Student: What is the target, and where is its site?

Tutor: It is a DUF3606 domain-containing protein from Brevundimonas. The site spans helices and adjoining loops, mixing aromatic and charged side chains. The complexes discussed here are computer models, so every binding outcome is a prediction rather than a measurement.

Student: The target sequence is: MNQALWVHTADRIMKRDWCIGTADAGVSPEQLERAWRDGETPEAFVTWFAQKYDLIRFDPNPYRPSKA

The starting binder, a nanobody numbered sequentially rather than by an antibody scheme, is: EVQLVESGGGVVQPGGSLRLSCAASGFTFSSYIMSWVRQAPGKGPEWVSSILGISGKPLYADSVKGRFTISRDNSKNTLYLQMNSLRPEDTALYYCARDLGGGPSSGEEFLFDHSSQGTLVTVSS

This is the structural model for those sequences.
Amino acid sequence: MNQALWVHTADRIMKRDWCIGTADAGVSPEQLERAWRDGETPEAFVTWFAQKYDLIRFDPNPYRPSKA
Amino acid sequence: EVQLVESGGGVVQPGGSLRLSCAASGFTFSSYIMSWVRQAPGKGPEWVSSILGISGKPLYADSVKGRFTISRDNSKNTLYLQMNSLRPEDTALYYCARDLGGGPSSGEEFLFDHSSQGTLVTVSS
């Protein structure tokens, strides 16, 4: 995956799942480039970032009270 | 040129307060996560607090929650740490850092690419 597509994908995932873009969260271009260069998937990076900074995950259906 | 210059350290009695400032220049301040780190004499660095870019979401180490408040003023390119209810164990060199956070492969390490020189905070009766 080329770097531009990788960065765009990471931004889309973060917005979709965590309701904040990479730029607004403070994910620098250098951090994104390093994750891409290290062979991380966009999904793995975003999930790791969200866990590290304790972001609140977006639930697309918050009104499903009985899943057990 | 990335520059971080901290100020506000000093000597204070237990239970006292101090406010640290960190002036940033040479980069788009609002686009970076910023952190405060402290290093007590004879010990390794200890992460204290971080704050996200535009959202301003703060995070704290358990040892300082409820006593310290991180904030930023993106219009002034300045990071702050309000320290209340200070204890002797808070005595350390405090510095601010631009936090790159690493990645999943290096998730246990702090990855600060630039940091300030540090300002000494001494909490002593």

What do L100A and G107S do in its third binding loop, CDR3?

Tutor: The predicted effect is neutral, so the starting design remains the current lead. L100 only grazes target S28, Q31 and R34, while A100 makes a backbone hydrogen bond to R34. Position 107 gives up a faint contact with target W48. Neither original residue seems to contribute much here.

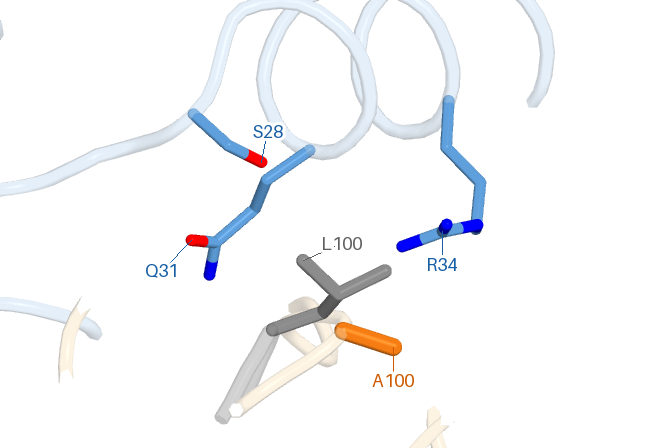
L100A is shown beside target S28, Q31 and R34, with the old side chain gray, the new one orange and target residues blue. Throughout, dashed lines are the polar contacts of just the one model drawn; the text follows the consensus of the predictions, so the two can differ.

Student: What about S31R in CDR1 with G103Y in CDR3?

Tutor: The predicted effect is positive, and both enter the current lead. G103 merely brushes target W48, whereas Y103 lies against target R34, A35, D38, E40 and F45 and hydrogen-bonds to D38. Its ring probably covers surface that glycine leaves bare. R31 also rests on target A23, which serine hardly reaches, so the credit cannot be divided.

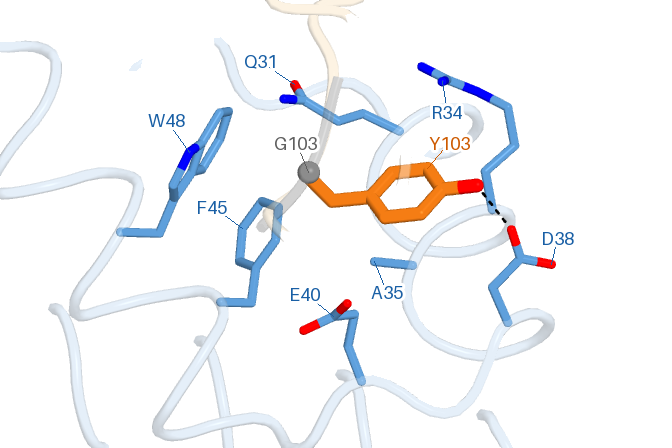
G103Y is shown with target R34, A35, D38, E40 and F45.

Student: How do Y103G and P104D fare in CDR3?

Tutor: They are far inferior by the score, with no reliable placement of the binder. The step removes both the tyrosine ring and the proline nestled against target E40, F45 and W48. Aspartate plausibly suits neither those aromatics nor the negative charge of E40.

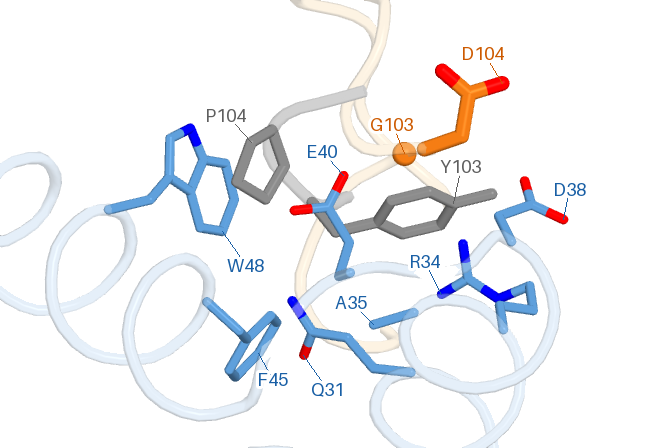
Y103G and P104D are laid onto the earlier design's pose, near target D38, E40, F45 and W48.

Student: And R31Y with the CDR2 mutation L52W?

Tutor: The predicted effect is strongly negative. In the current lead, R31 meets target A23 and L52 meets target Y53, but the variant has no trustworthy arrangement to compare. Tryptophan may be too large beside Y53, though replacing the arginine could also matter.

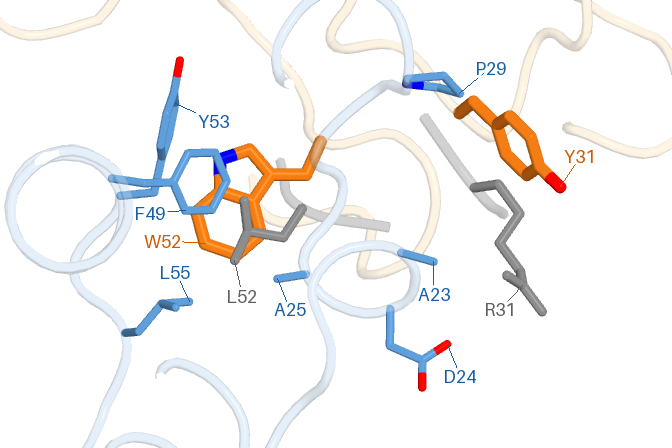
L52W and R31Y appear with target A23, D24, F49 and Y53.

Student: What comes of S50D, at the base of CDR2, with L111Q in CDR3?

Tutor: They are about level by the score and are not kept. Marginal contacts become hydrogen bonds, from D50 to target Y53 and from Q111 to target R34. Polar groups must shed water to form such bonds, which may cancel the benefit.

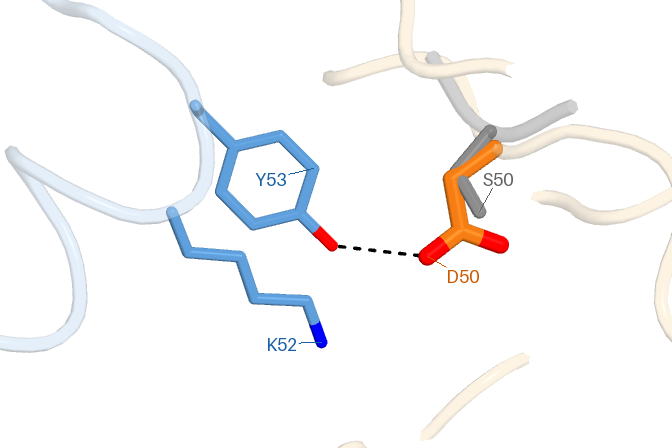
S50D is shown beside target K52 and Y53.

Student: What happens with Y32Q in CDR1 and L52I?

Tutor: The predicted effect is negative, so the current lead stands. Y32 rests against target S28, while Q32 only skims target G26. Position 52 contacts target Y53 with either side chain, making the lost aromatic ring the likelier cause.

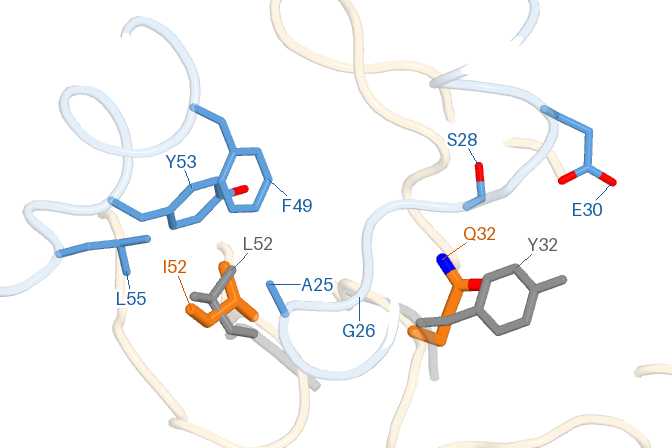
L52I and Y32Q appear with target G26, S28, F49 and Y53.

Student: How about L100K and Y103W?

Tutor: This pair is inferior by the score. W103 retains the tyrosine's contacts, including a hydrogen bond to target D38. K100 keeps the backbone bond to target R34 but brings a positive charge close to that arginine. Repulsion is a reasonable explanation, although the tryptophan is not tested alone.

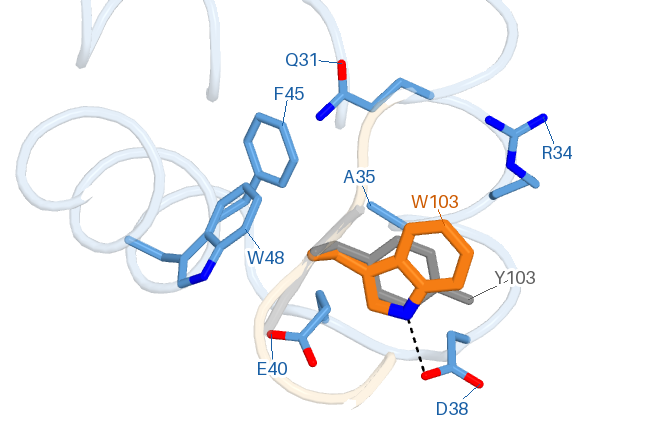
Y103W is shown with target R34, A35, D38, E40 and F45.

Student: Staying in CDR3, what do P104G and F110E do?

Tutor: Their predicted effect is strongly negative, and the modelled complex becomes uncertain. F110 has only a glancing contact with target K52, whereas P104 sits against target E40, F45 and W48. Glycine removes that ring and loosens the backbone, which probably matters more.

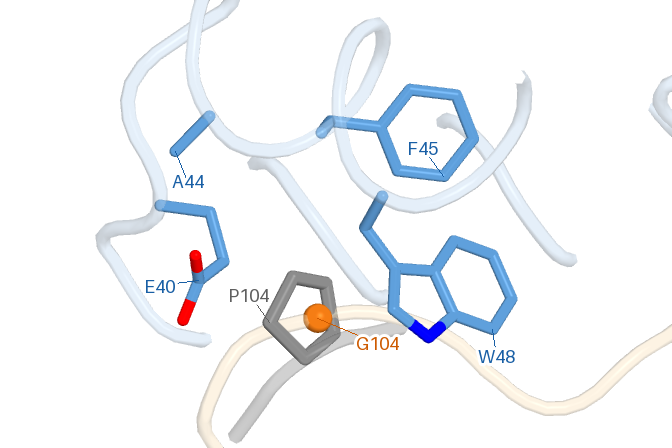
P104G is shown with target E40, A44, F45 and W48.

Student: What if L52I comes with S30N in CDR1?

Tutor: That design is superior by the score and becomes the current lead. I52 now reaches target F49 as well as Y53, and N30 lightly touches target A23, D24 and G26, where serine has no steady contact. Nearby, binder Y32 gains packing against target E30, while binder I33 loses some elsewhere. Since L52I appears in both this step and the Y32Q step, Y32Q looks more responsible for that earlier setback.

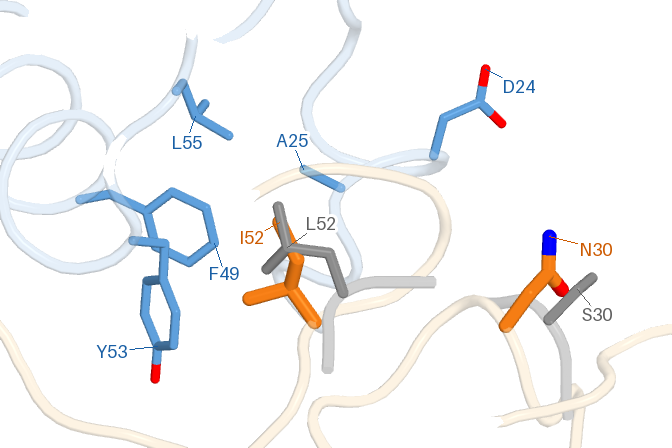
L52I and S30N appear with target D24, A25, F49 and Y53.

Student: What is the result of L100I with G101R?

Tutor: It is far inferior by the score, and no dependable binding geometry emerges. In the current lead, L100 lies against target E30, and both positions make backbone hydrogen bonds to target R34. Arginine in place of glycine could crowd this close approach and repel R34.

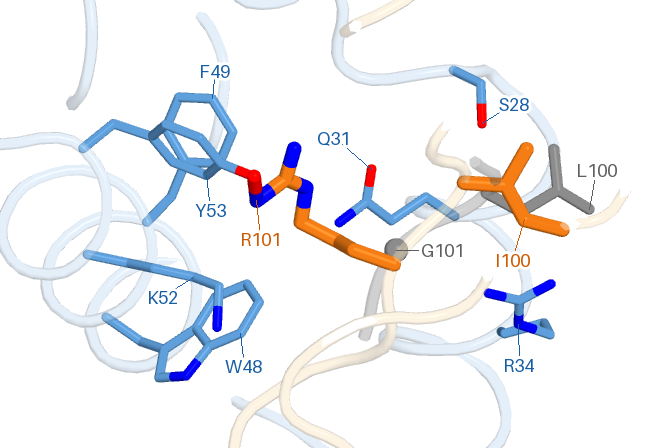
G101R and L100I appear with target Q31, R34, W48 and F49.

Student: And I33S in CDR1 with I52Y?

Tutor: The predicted effect is strongly negative, leaving the binder's position unresolved. Both isoleucines contact target Y53, and I52 also meets target F49. Serine offers less hydrophobic surface, while tyrosine, like tryptophan before it, may be too bulky at 52.

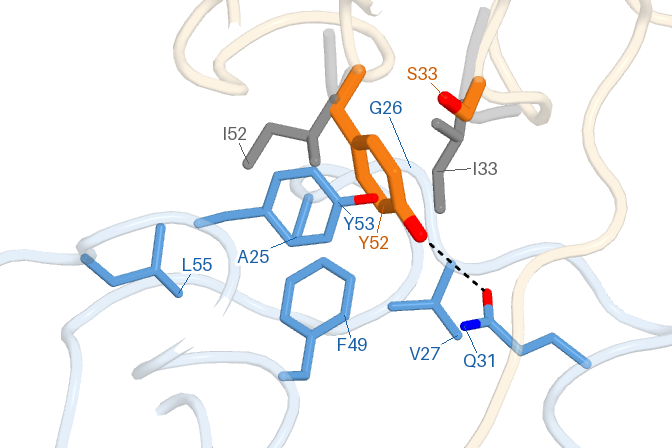
I52Y and I33S appear with target G26, F49 and Y53.

Student: How do L100W and S105L fare in CDR3?

Tutor: By the score they are far inferior. The backbone bonds to target R34 and E40 survive, but W100 loses leucine's contact with target E30. L105 leans on E40 without the hydroxyl that lets serine hydrogen-bond to it. Either loss could contribute, as could contacts shifting in the other loops.

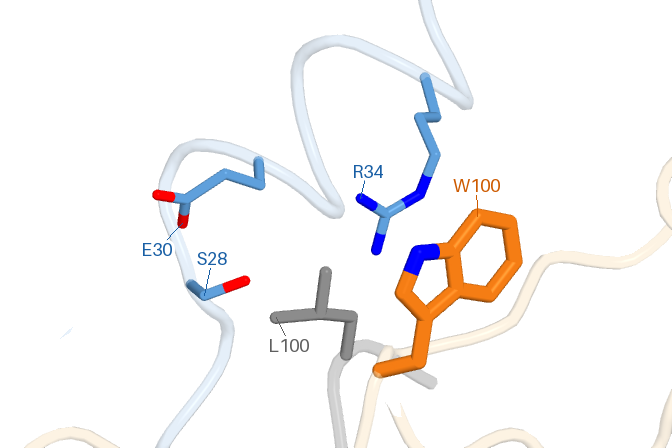
L100W is shown beside target S28, E30 and R34.

Student: What about Y32V with S55K in CDR2?

Tutor: A large negative effect is predicted. Y32 contacts target S28 and E30 and hydrogen-bonds to E30, while V32 just grazes target G26. Position 55 goes from faint contacts to no steady ones. As with Y32Q, the evidence points toward the missing tyrosine.

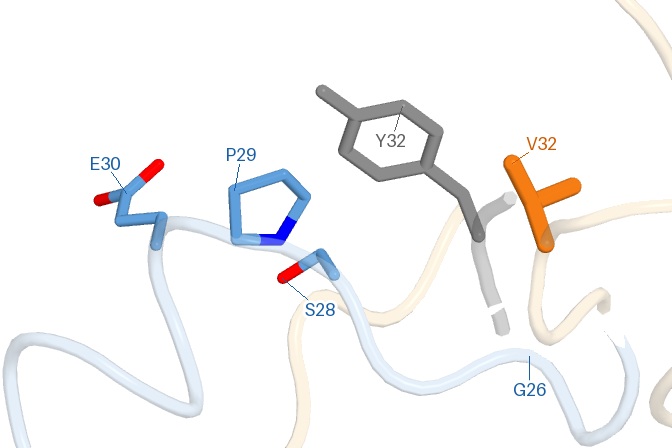
Y32V is shown with target G26, S28, P29 and E30.

Student: What do I33V and L100I do together?

Tutor: Their predicted effect is positive, and both join the current lead. V33 keeps the backbone bond to target G26 and the contact with target Y53, and adds target F49. I100 preserves leucine's contacts, while binder R98 gains a salt bridge to target E30. These modest changes of shape may improve the fit, and they suggest that G101R is the trouble in the earlier L100I step.

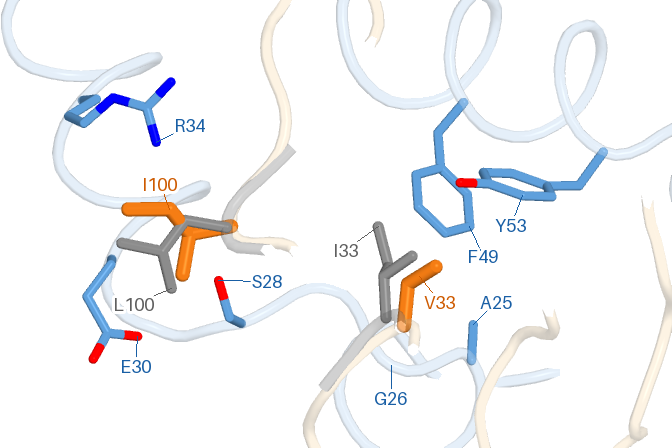
I33V and L100I appear with target G26, E30, R34, F49 and Y53.

Student: And N30G with Y32P?

Tutor: That variant is far inferior by the score, with no convincing docked arrangement. N30 has only light contacts to lose, but proline removes Y32's ring from target S28 and its hydrogen bond from target E30. Both mutations could also reshape CDR1.

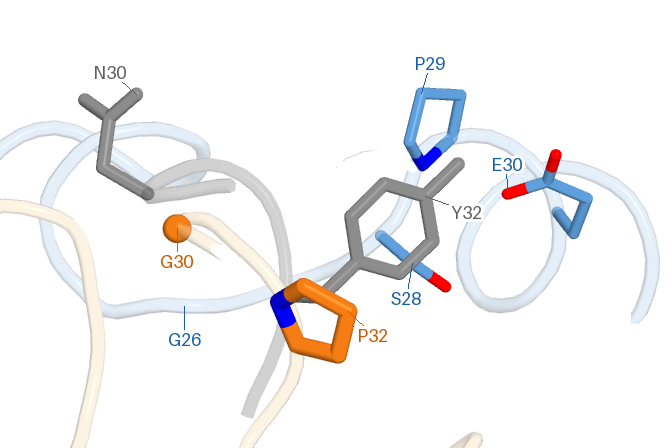
Y32P and N30G appear with target G26, S28, P29 and E30.

Student: What follows from G53P in CDR2 with F110N?

Tutor: The predicted effect is positive, so both are carried forward. G53's backbone bond to target A25 gives way to a proline ring resting on target A25 and G26. Binder I54 gains contacts with target I20 and A25, and binder R31 forms a salt bridge with target D24, although binder V33 loses its backbone bond. N110 drops a faint contact with target K52. Proline may steady CDR2, but its effect is not isolated.

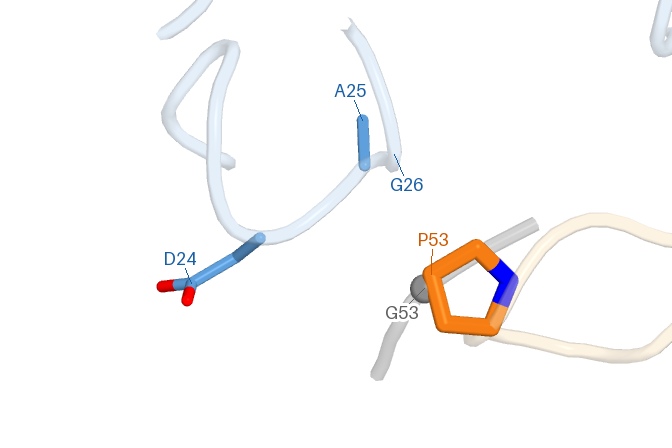
G53P is shown beside target D24, A25 and G26.

Student: Which design is best overall?

Tutor: That last one, which is far superior to the start by the score and has a confidently predicted interface. It carries S30N, S31R, I33V, L52I, G53P, L100I, G103Y and F110N.

Its sequence is: EVQLVESGGGVVQPGGSLRLSCAASGFTFNRYVMSWVRQAPGKGPEWVSSIIPISGKPLYADSVKGRFTISRDNSKNTLYLQMNSLRPEDTALYYCARDIGGYPSSGEENLFDHSSQGTLVTVSS

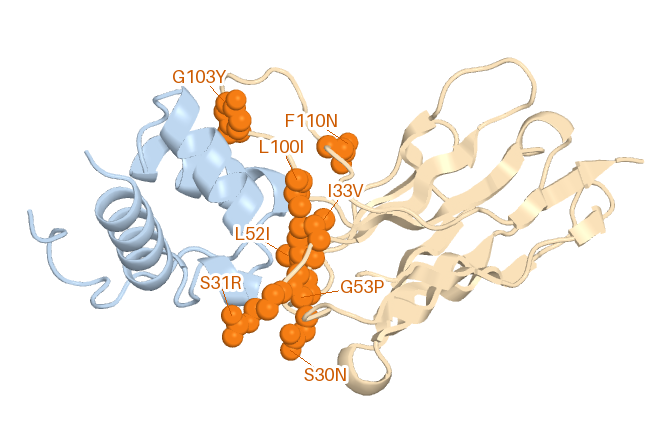
The whole final complex shows the target in pale blue, the binder in pale orange and side chains that differ from the start as orange spheres.

Student: So what does this target want from a binder?

Tutor: Mutations come in pairs here, so individual preferences are inferences. In CDR3, the predictions favor Y103 and P104 covering the surface around target F45, with Y103 hydrogen-bonded to target D38 and a small polar S105 bonded to target E40. They also favor a medium aliphatic residue at 100 and glycine at 101, whose backbones engage target R34.

In the other loops, they favor Y32 against target S28 and E30, arginine at 31 near target D24, compact branched side chains at 33 and 52 against target F49 and Y53, and proline at 53 over target A25 and G26. They argue against replacing binder Y32 or P104, placing large aromatics at 52 or 100, and bringing positive charge close to target R34.